Interviewer: A helical leucine, with acidic residues to either side, marks this site on a UspA family universal stress protein from Loktanella salsilacus. The target sequence is: MITKVMVCFDGSDHAVSALLNAADLAQKYQAALDVATVMHIDMNAIAVGGSAVMIPIHEEEAKANAEAILENAAKLVQEAGYAAPSVHVLRGTPAEAILEHAKLTNADMIVAGRRGYGTLRGMLVGSVSQKLIAHATCPVLIT

The binder is a nanobody, numbered sequentially rather than by an antibody scheme, and starts as: DVQLQASGGGSVQAGGSLRLSCVASQNILNRYVMGWYRQVPGSQRERVALIYREVTFYAGSVEGRFTISRDNAKNSIYLQMNNLKPEDSAVYYCRAFLYGDYWGQGTQVTVSS

Co-folded model of the target and the binder:
């Protein structure tokens, strides 16, 4: 039984299609919709004791950007006539963060776009979507 | 500023068909979520159908009977309504949203028993 649909949203055109599909599916199943986006955190190398150490930079900006993306997603869902979703900012490596969040929240389905902003030209399916297909323990819908 | 003009409403007997048209004043069909909503007096507007790029979405009550489509050359979207039922009677509105939010004038659809 599907009671929670999670959708990955990065603000791209493919993500808009995925978001609307996820909202429509959630309504049809009378399930909760959870919209998640992964923060893009820049890393910078500095020397510590002769070794390179990666540190995050611009973290507050990355969080603000992720929150803006989610605010727009929630607005779009409600303007389309669907129930308001819950929203979550995730940290870490995109596919891993999405998979971990899905397990922690007991998502019954993950919806993702075929491509996101970081998809290489000529690729049919983005790297995040490929990893979700390979590693998710619940159904994955790629739209 | 975007203007939407809906047309094609009318009266028809149950089981009949109508085709609604909505013309946008600017070339926006690929950039916006386009759609049809309907309203019965005393109720909120309800989603009937949406189209975004090549993907379509339908309310359960109209799925299989209604088809949304677009013609980019005419800057228009359409709603083909088949096998109409009295409960489909409403004022139908077209809408464009995503980067803005625009509504057309309503067009009345009346389905008699």

How do they meet?

Designer: Every structure and outcome here is a computed prediction, not a measurement. That leucine, target Leu20, lies against binder Val33 in CDR1 and Phe57 in CDR2. Binder Arg53 pairs with target Asp13, while CDR3 covers target Leu76, Glu79 and Ala80.

Interviewer: Which binds more tightly, p.Val33Ile/p.Val55Thr or the starting design?

Designer: The candidate is predicted to, by far. Binder Ile33 keeps target Leu20 and also reaches Leu76, while position 55 still only grazes target Asn21. Binder Tyr37 and Phe97 lose contacts with target Glu79. Fuller hydrophobic packing may explain the gain, though neither mutation is isolated. This becomes the template, the best design so far, on which candidates are built.

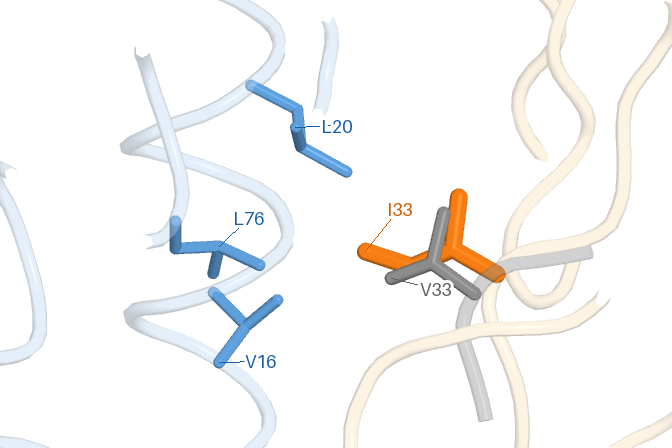
Binder p.Val33Ile is shown with the old side chain gray, the new one orange, and target Val16, Leu20 and Leu76 blue. In every panel, a dashed line is a polar contact in that particular model; only those that persist from model to model count as bonds in the text.

Interviewer: Does p.Phe57Gly/p.Tyr58Arg weaken or strengthen the association?

Designer: It greatly weakens the predicted association, leaving no reliable pose. Binder Phe57 rests on target Leu20, Asn21 and Asp24, whereas binder Tyr58 is peripheral. Glycine has no side chain to cover that patch, a likely cost.

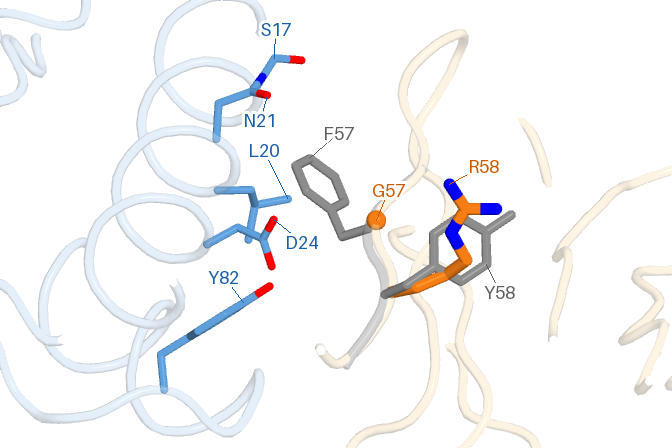
Binder p.Phe57Gly/p.Tyr58Arg is laid onto the template's pose beside target Leu20, Asn21 and Asp24.

Interviewer: How would you characterise p.Ile33Val/p.Phe57His?

Designer: Very unfavourable for modelled binding, with no dependable placement. Both positions contact target Leu20 in the template, so shortening one and making the other more polar probably erodes the same hydrophobic patch.

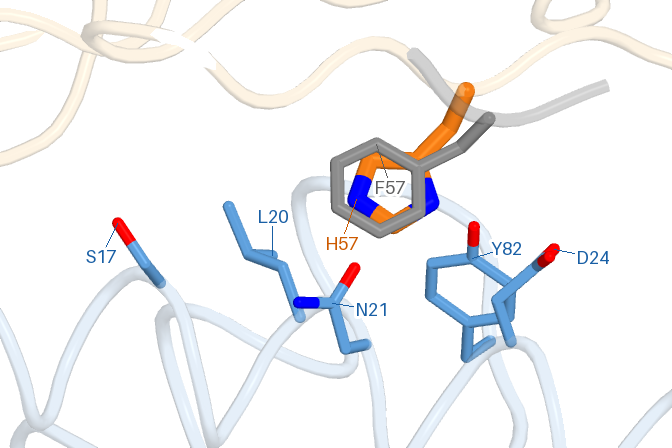
Binder p.Phe57His appears with target Leu20, Asn21 and Asp24.

Interviewer: What is the effect of p.Arg53His?

Designer: Negative, as predicted. Binder Arg53 packs against target Asp13 and forms a salt bridge with it. Histidine, shorter and mostly uncharged, holds no steady contact. New contacts with target Glu79 elsewhere apparently fail to compensate.

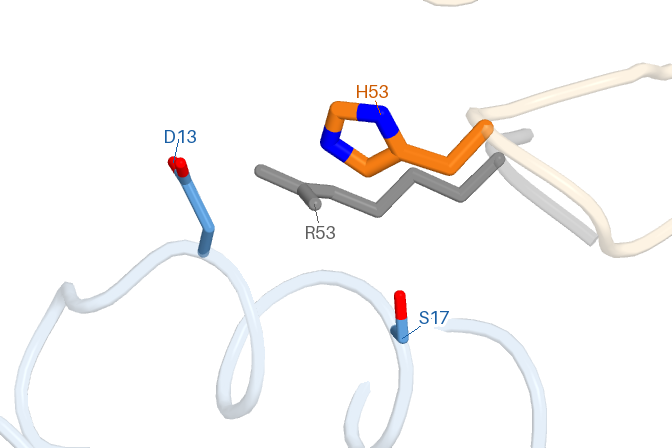
Binder p.Arg53His appears with target Asp13 and Ser17.

Interviewer: Which holds the target better, p.Ile33Leu/p.Arg53Pro or the template?

Designer: The template, by a wide computed margin, and the candidate's pose is uncertain. Proline cannot pair with target Asp13 and may distort CDR2, while leucine changes the branching against target Leu20 and Leu76. Either could contribute.

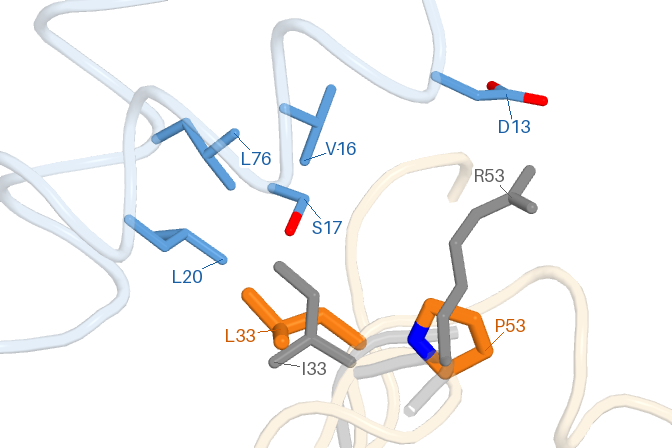
Binder p.Ile33Leu/p.Arg53Pro is drawn with target Asp13, Leu20 and Leu76.

Interviewer: Does p.Thr55Lys strengthen or weaken binding?

Designer: It weakens predicted binding. Binder Thr55 skims target Asn21, and lysine merely brushes Ser17 and Asn21. Binder Phe97 regains packing against target Glu79, so the contacts don't explain the decline.

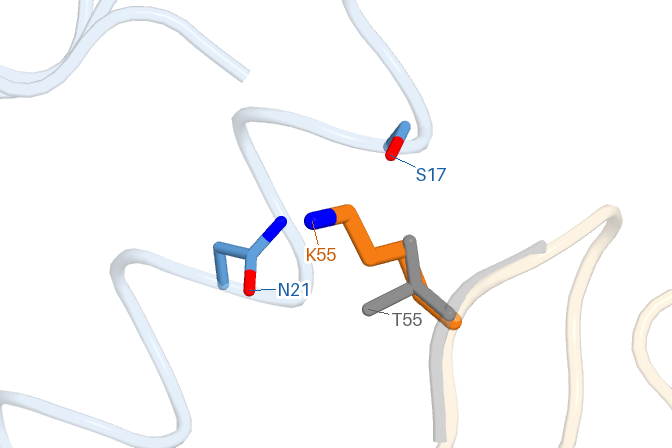
Binder p.Thr55Lys is drawn with target Ser17 and Asn21.

Interviewer: How does p.Tyr52Arg/p.Phe57Val affect binding?

Designer: Binding is expected to suffer badly, and no clear pose emerges. Binder Tyr52 lies across target Val16, Ser17 and Leu20. Arginine would bring charge to that largely nonpolar surface, and valine may be too short to replace binder Phe57.

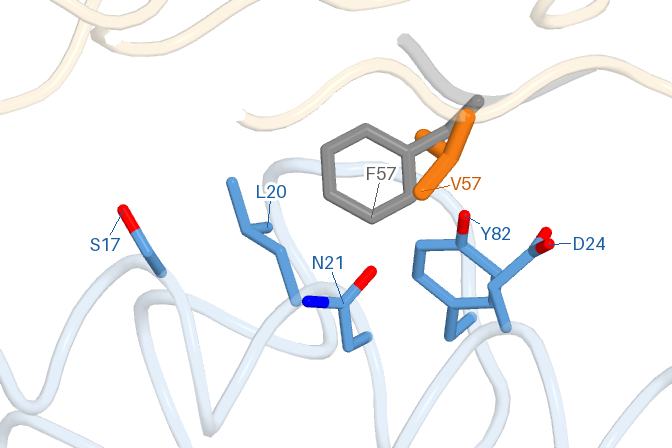
Binder p.Phe57Val is shown beside target Leu20, Asn21 and Asp24.

Interviewer: What is the short verdict on p.Tyr52Phe/p.Arg53Tyr?

Designer: Strongly negative in the prediction, without a trustworthy pose. Phenylalanine keeps a ring for target Val16, but tyrosine at 53 gives up the charge facing target Asp13. Given the histidine result, I suspect that loss.

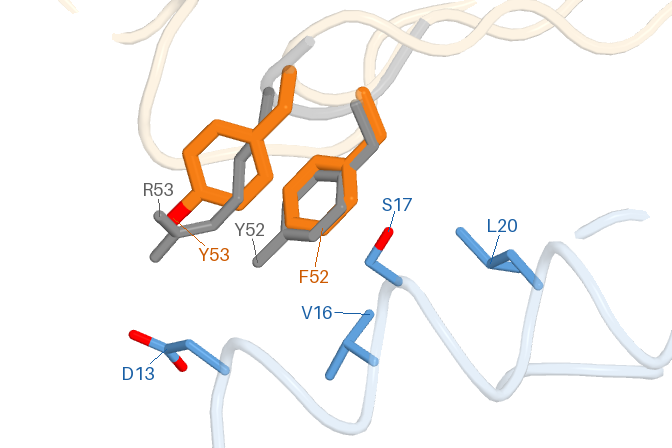
Binder p.Tyr52Phe/p.Arg53Tyr appears with target Asp13, Val16, Ser17 and Leu20.

Interviewer: Between p.Arg95Asn/p.Tyr99Pro and the template, which binds more tightly?

Designer: The template is predicted to be far tighter, and the candidate cannot be placed reliably. Binder Arg95 hydrogen-bonds to the backbone of target Glu79, which asparagine may not reach. Binder Tyr99 hardly meets target Asp13, but proline there could reshape CDR3.

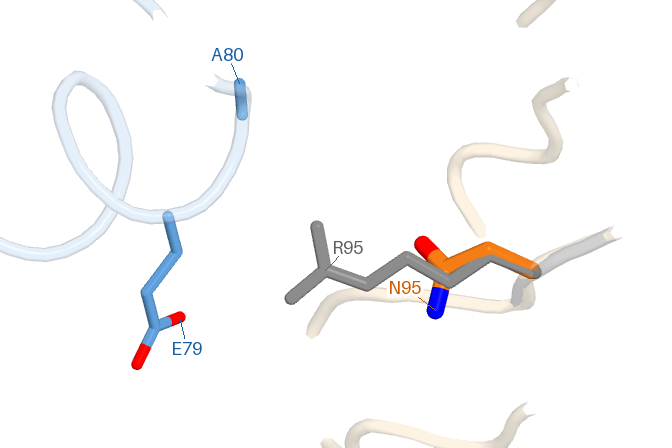
Binder p.Arg95Asn is laid onto the template's pose near target Glu79 and Ala80.

Interviewer: Does p.Phe57Tyr loosen or tighten the association?

Designer: It sharply loosens the modelled association, and the pose becomes uncertain. The only addition is a hydroxyl, which suggests that the space by target Leu20, Asn21 and Asp24 tolerates extra length or polarity poorly.

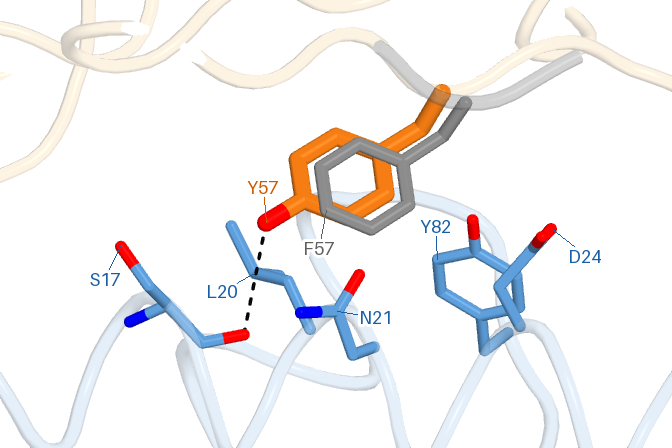
Binder p.Phe57Tyr is drawn with target Leu20, Asn21 and Asp24.

Interviewer: How would you describe the effect of p.Tyr52Phe/p.Leu98Arg?

Designer: Favourable: predicted binding improves, and both mutations enter the template. Binder Arg98 keeps leucine's packing against target Leu76, adding a salt bridge to Asp13 and a hydrogen bond to the Gly11 backbone. The ring at binder position 52 trades target Leu20 for Asp13, retaining Val16 and Ser17. Binder Ile33 gains target Val16, and framework hydrogen bonds rearrange. Arginine's nonpolar stem and charged tip seem to suit this spot, although the credit cannot be divided.

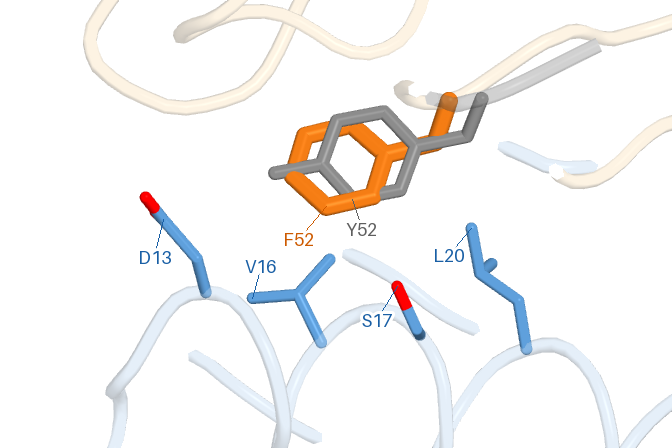
Binder p.Tyr52Phe appears with target Asp13, Val16, Ser17 and Leu20.

Interviewer: Briefly, what does p.Ile33Tyr/p.Phe52Gln do?

Designer: Its computed effect is very negative, with no convincing pose. Binder Ile33 and Phe52 both touch target Val16. Tyrosine may crowd that spot, while glutamine replaces a flat hydrophobic surface with a flexible polar one.

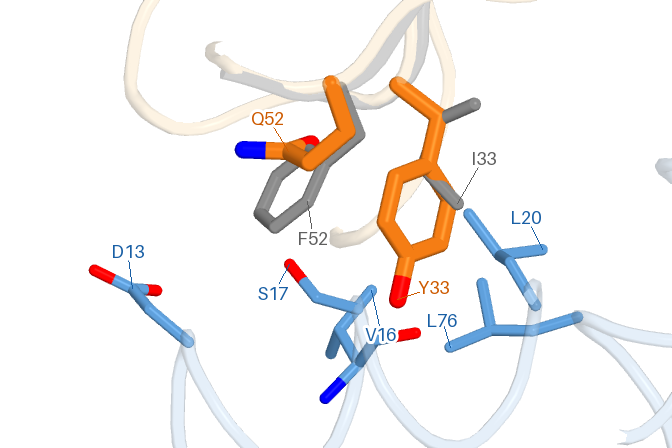
Binder p.Ile33Tyr/p.Phe52Gln is laid onto the template's pose by target Asp13, Val16 and Leu20.

Interviewer: Which is the tighter binder, p.Phe97Tyr or the template?

Designer: The template, according to the prediction. Binder Tyr97 preserves packing against target Leu76, Glu79 and Ala80 and adds hydrogen bonds to the Leu76 and Ala80 backbone. Binder Arg95 also gains a salt bridge with target Glu79. These contacts don't account for the loss, a reminder that added bonds need not improve a design.

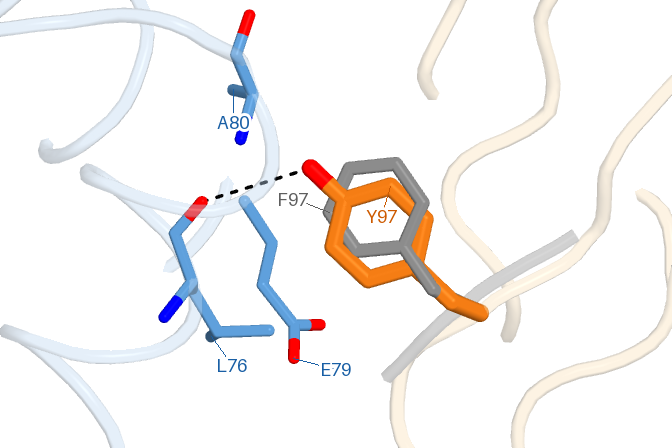
Binder p.Phe97Tyr is shown beside target Leu76, Glu79 and Ala80.

Interviewer: Is the association weaker or stronger with p.Phe57Leu?

Designer: Stronger, as modelled, and this becomes the template. Binder Leu57 keeps target Leu20 and Asp24 but releases Asn21, which now hydrogen-bonds to binder Thr55. Target Ala80 regains a backbone hydrogen bond from binder Tyr37 and loses packing from binder Leu50. Leucine may offer enough hydrophobic reach with less bulk than a ring.

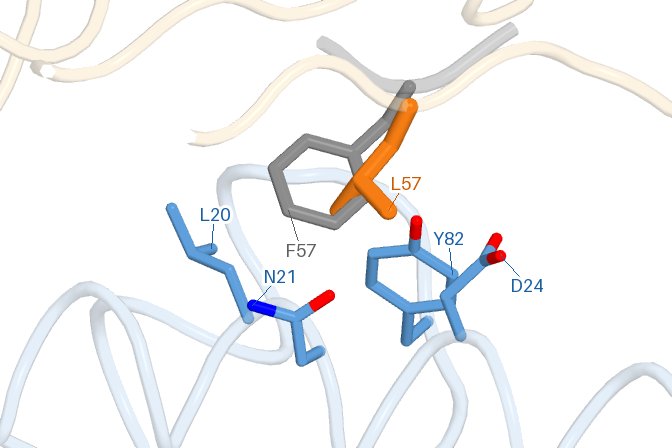
Binder p.Phe57Leu appears with target Leu20, Asn21 and Asp24.

Interviewer: How would you characterise p.Ile33Leu/p.Glu54Asp?

Designer: Highly unfavourable for predicted binding. Binder Leu33 keeps target Leu20 but exchanges Val16 for Leu76, and binder Leu50 returns to target Ala80. Neither acid at 54 makes a lasting contact. Branching at 33 may matter, but an indirect effect on CDR2 remains possible.

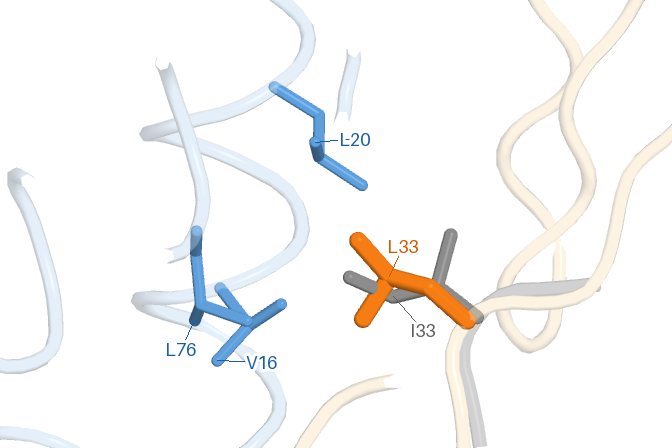
Binder p.Ile33Leu is drawn with target Val16, Leu20 and Leu76.

Interviewer: And p.Arg98Val?

Designer: Negative, heavily so in the prediction, with no settled pose. Valine cannot make arginine's salt bridge to target Asp13, and it may also fall short of target Leu76, which both leucine and arginine reach.

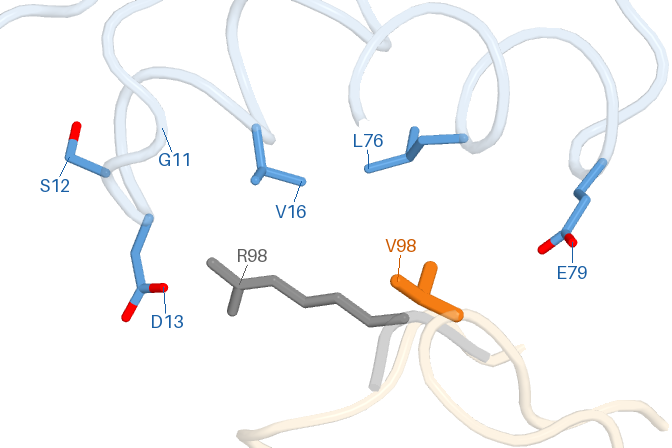
Binder p.Arg98Val appears with target Gly11, Asp13 and Leu76.

Interviewer: How does p.Ile33Val/p.Arg98Gly compare with the template?

Designer: The template is expected to bind far more tightly, and the candidate's placement is unresolved. Glycine removes the side chain spanning target Asp13 and Leu76, while valine probably thins the packing against target Val16 and Leu20.

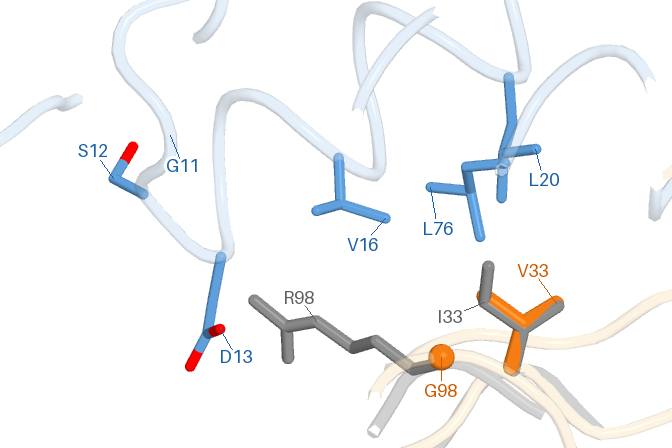
Binder p.Ile33Val/p.Arg98Gly is shown with target Asp13, Val16, Leu20 and Leu76.

Interviewer: Does p.Thr55His/p.Phe97Trp weaken or strengthen binding?

Designer: It weakens computed binding greatly. Binder His55 gives up the hydrogen bond to target Asn21 and leans on Ser17 and Thr143. Binder Trp97 retains target Glu79 and Ala80 but loses Leu76. Either larger side chain may fit poorly.

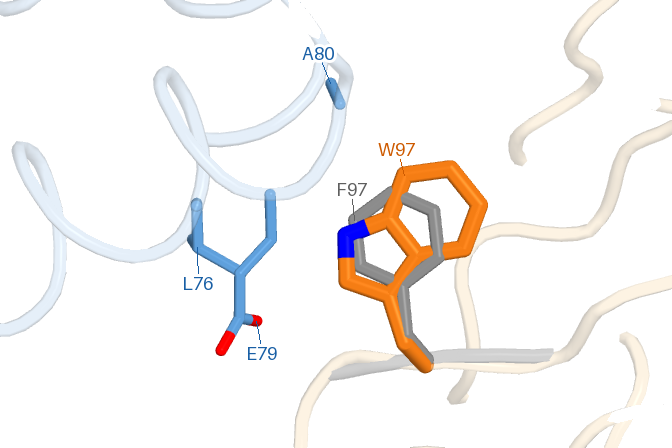
Binder p.Phe97Trp is drawn with target Leu76, Glu79 and Ala80.

Interviewer: Which design is best overall?

Designer: The one carrying p.Val33Ile/p.Tyr52Phe/p.Val55Thr/p.Phe57Leu/p.Leu98Arg, predicted to bind far better than the start, with a confidently modelled interface. Its sequence is: DVQLQASGGGSVQAGGSLRLSCVASQNILNRYIMGWYRQVPGSQRERVALIFRETTLYAGSVEGRFTISRDNAKNSIYLQMNNLKPEDSAVYYCRAFRYGDYWGQGTQVTVSS

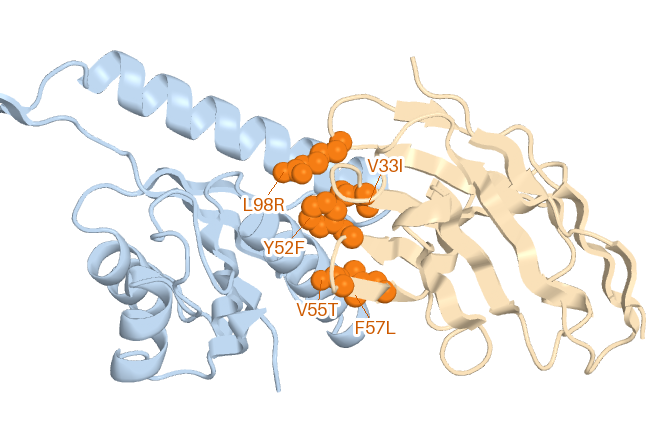
The whole final complex shows the target pale blue, the binder pale orange, and side chains differing from the start as orange spheres.

Interviewer: What does this target want from a binder?

Designer: The predictions favour closely fitted hydrophobic side chains: binder Ile33, Phe52 and Leu57 along the target helix bearing Val16 and Leu20, and binder Phe97 against target Leu76, Glu79 and Ala80. They also favour long, positive side chains, binder Arg53 and Arg98, at target Asp13, and the small, polar binder Thr55 beside target Asn21. In support, binder Tyr37, Arg47 and Arg95 hydrogen-bond to the target backbone at Glu79 or Ala80, and binder Glu63 pairs with target Lys28.

Single mutations in the binder argue against replacing Arg53 or Arg98 with shorter uncharged residues, placing tyrosine at 57 or 97, or putting lysine at 55. Paired mutations suggest, less firmly, avoiding a different shape at 33, very short side chains at 57, tryptophan at 97 and proline in the contacting loops.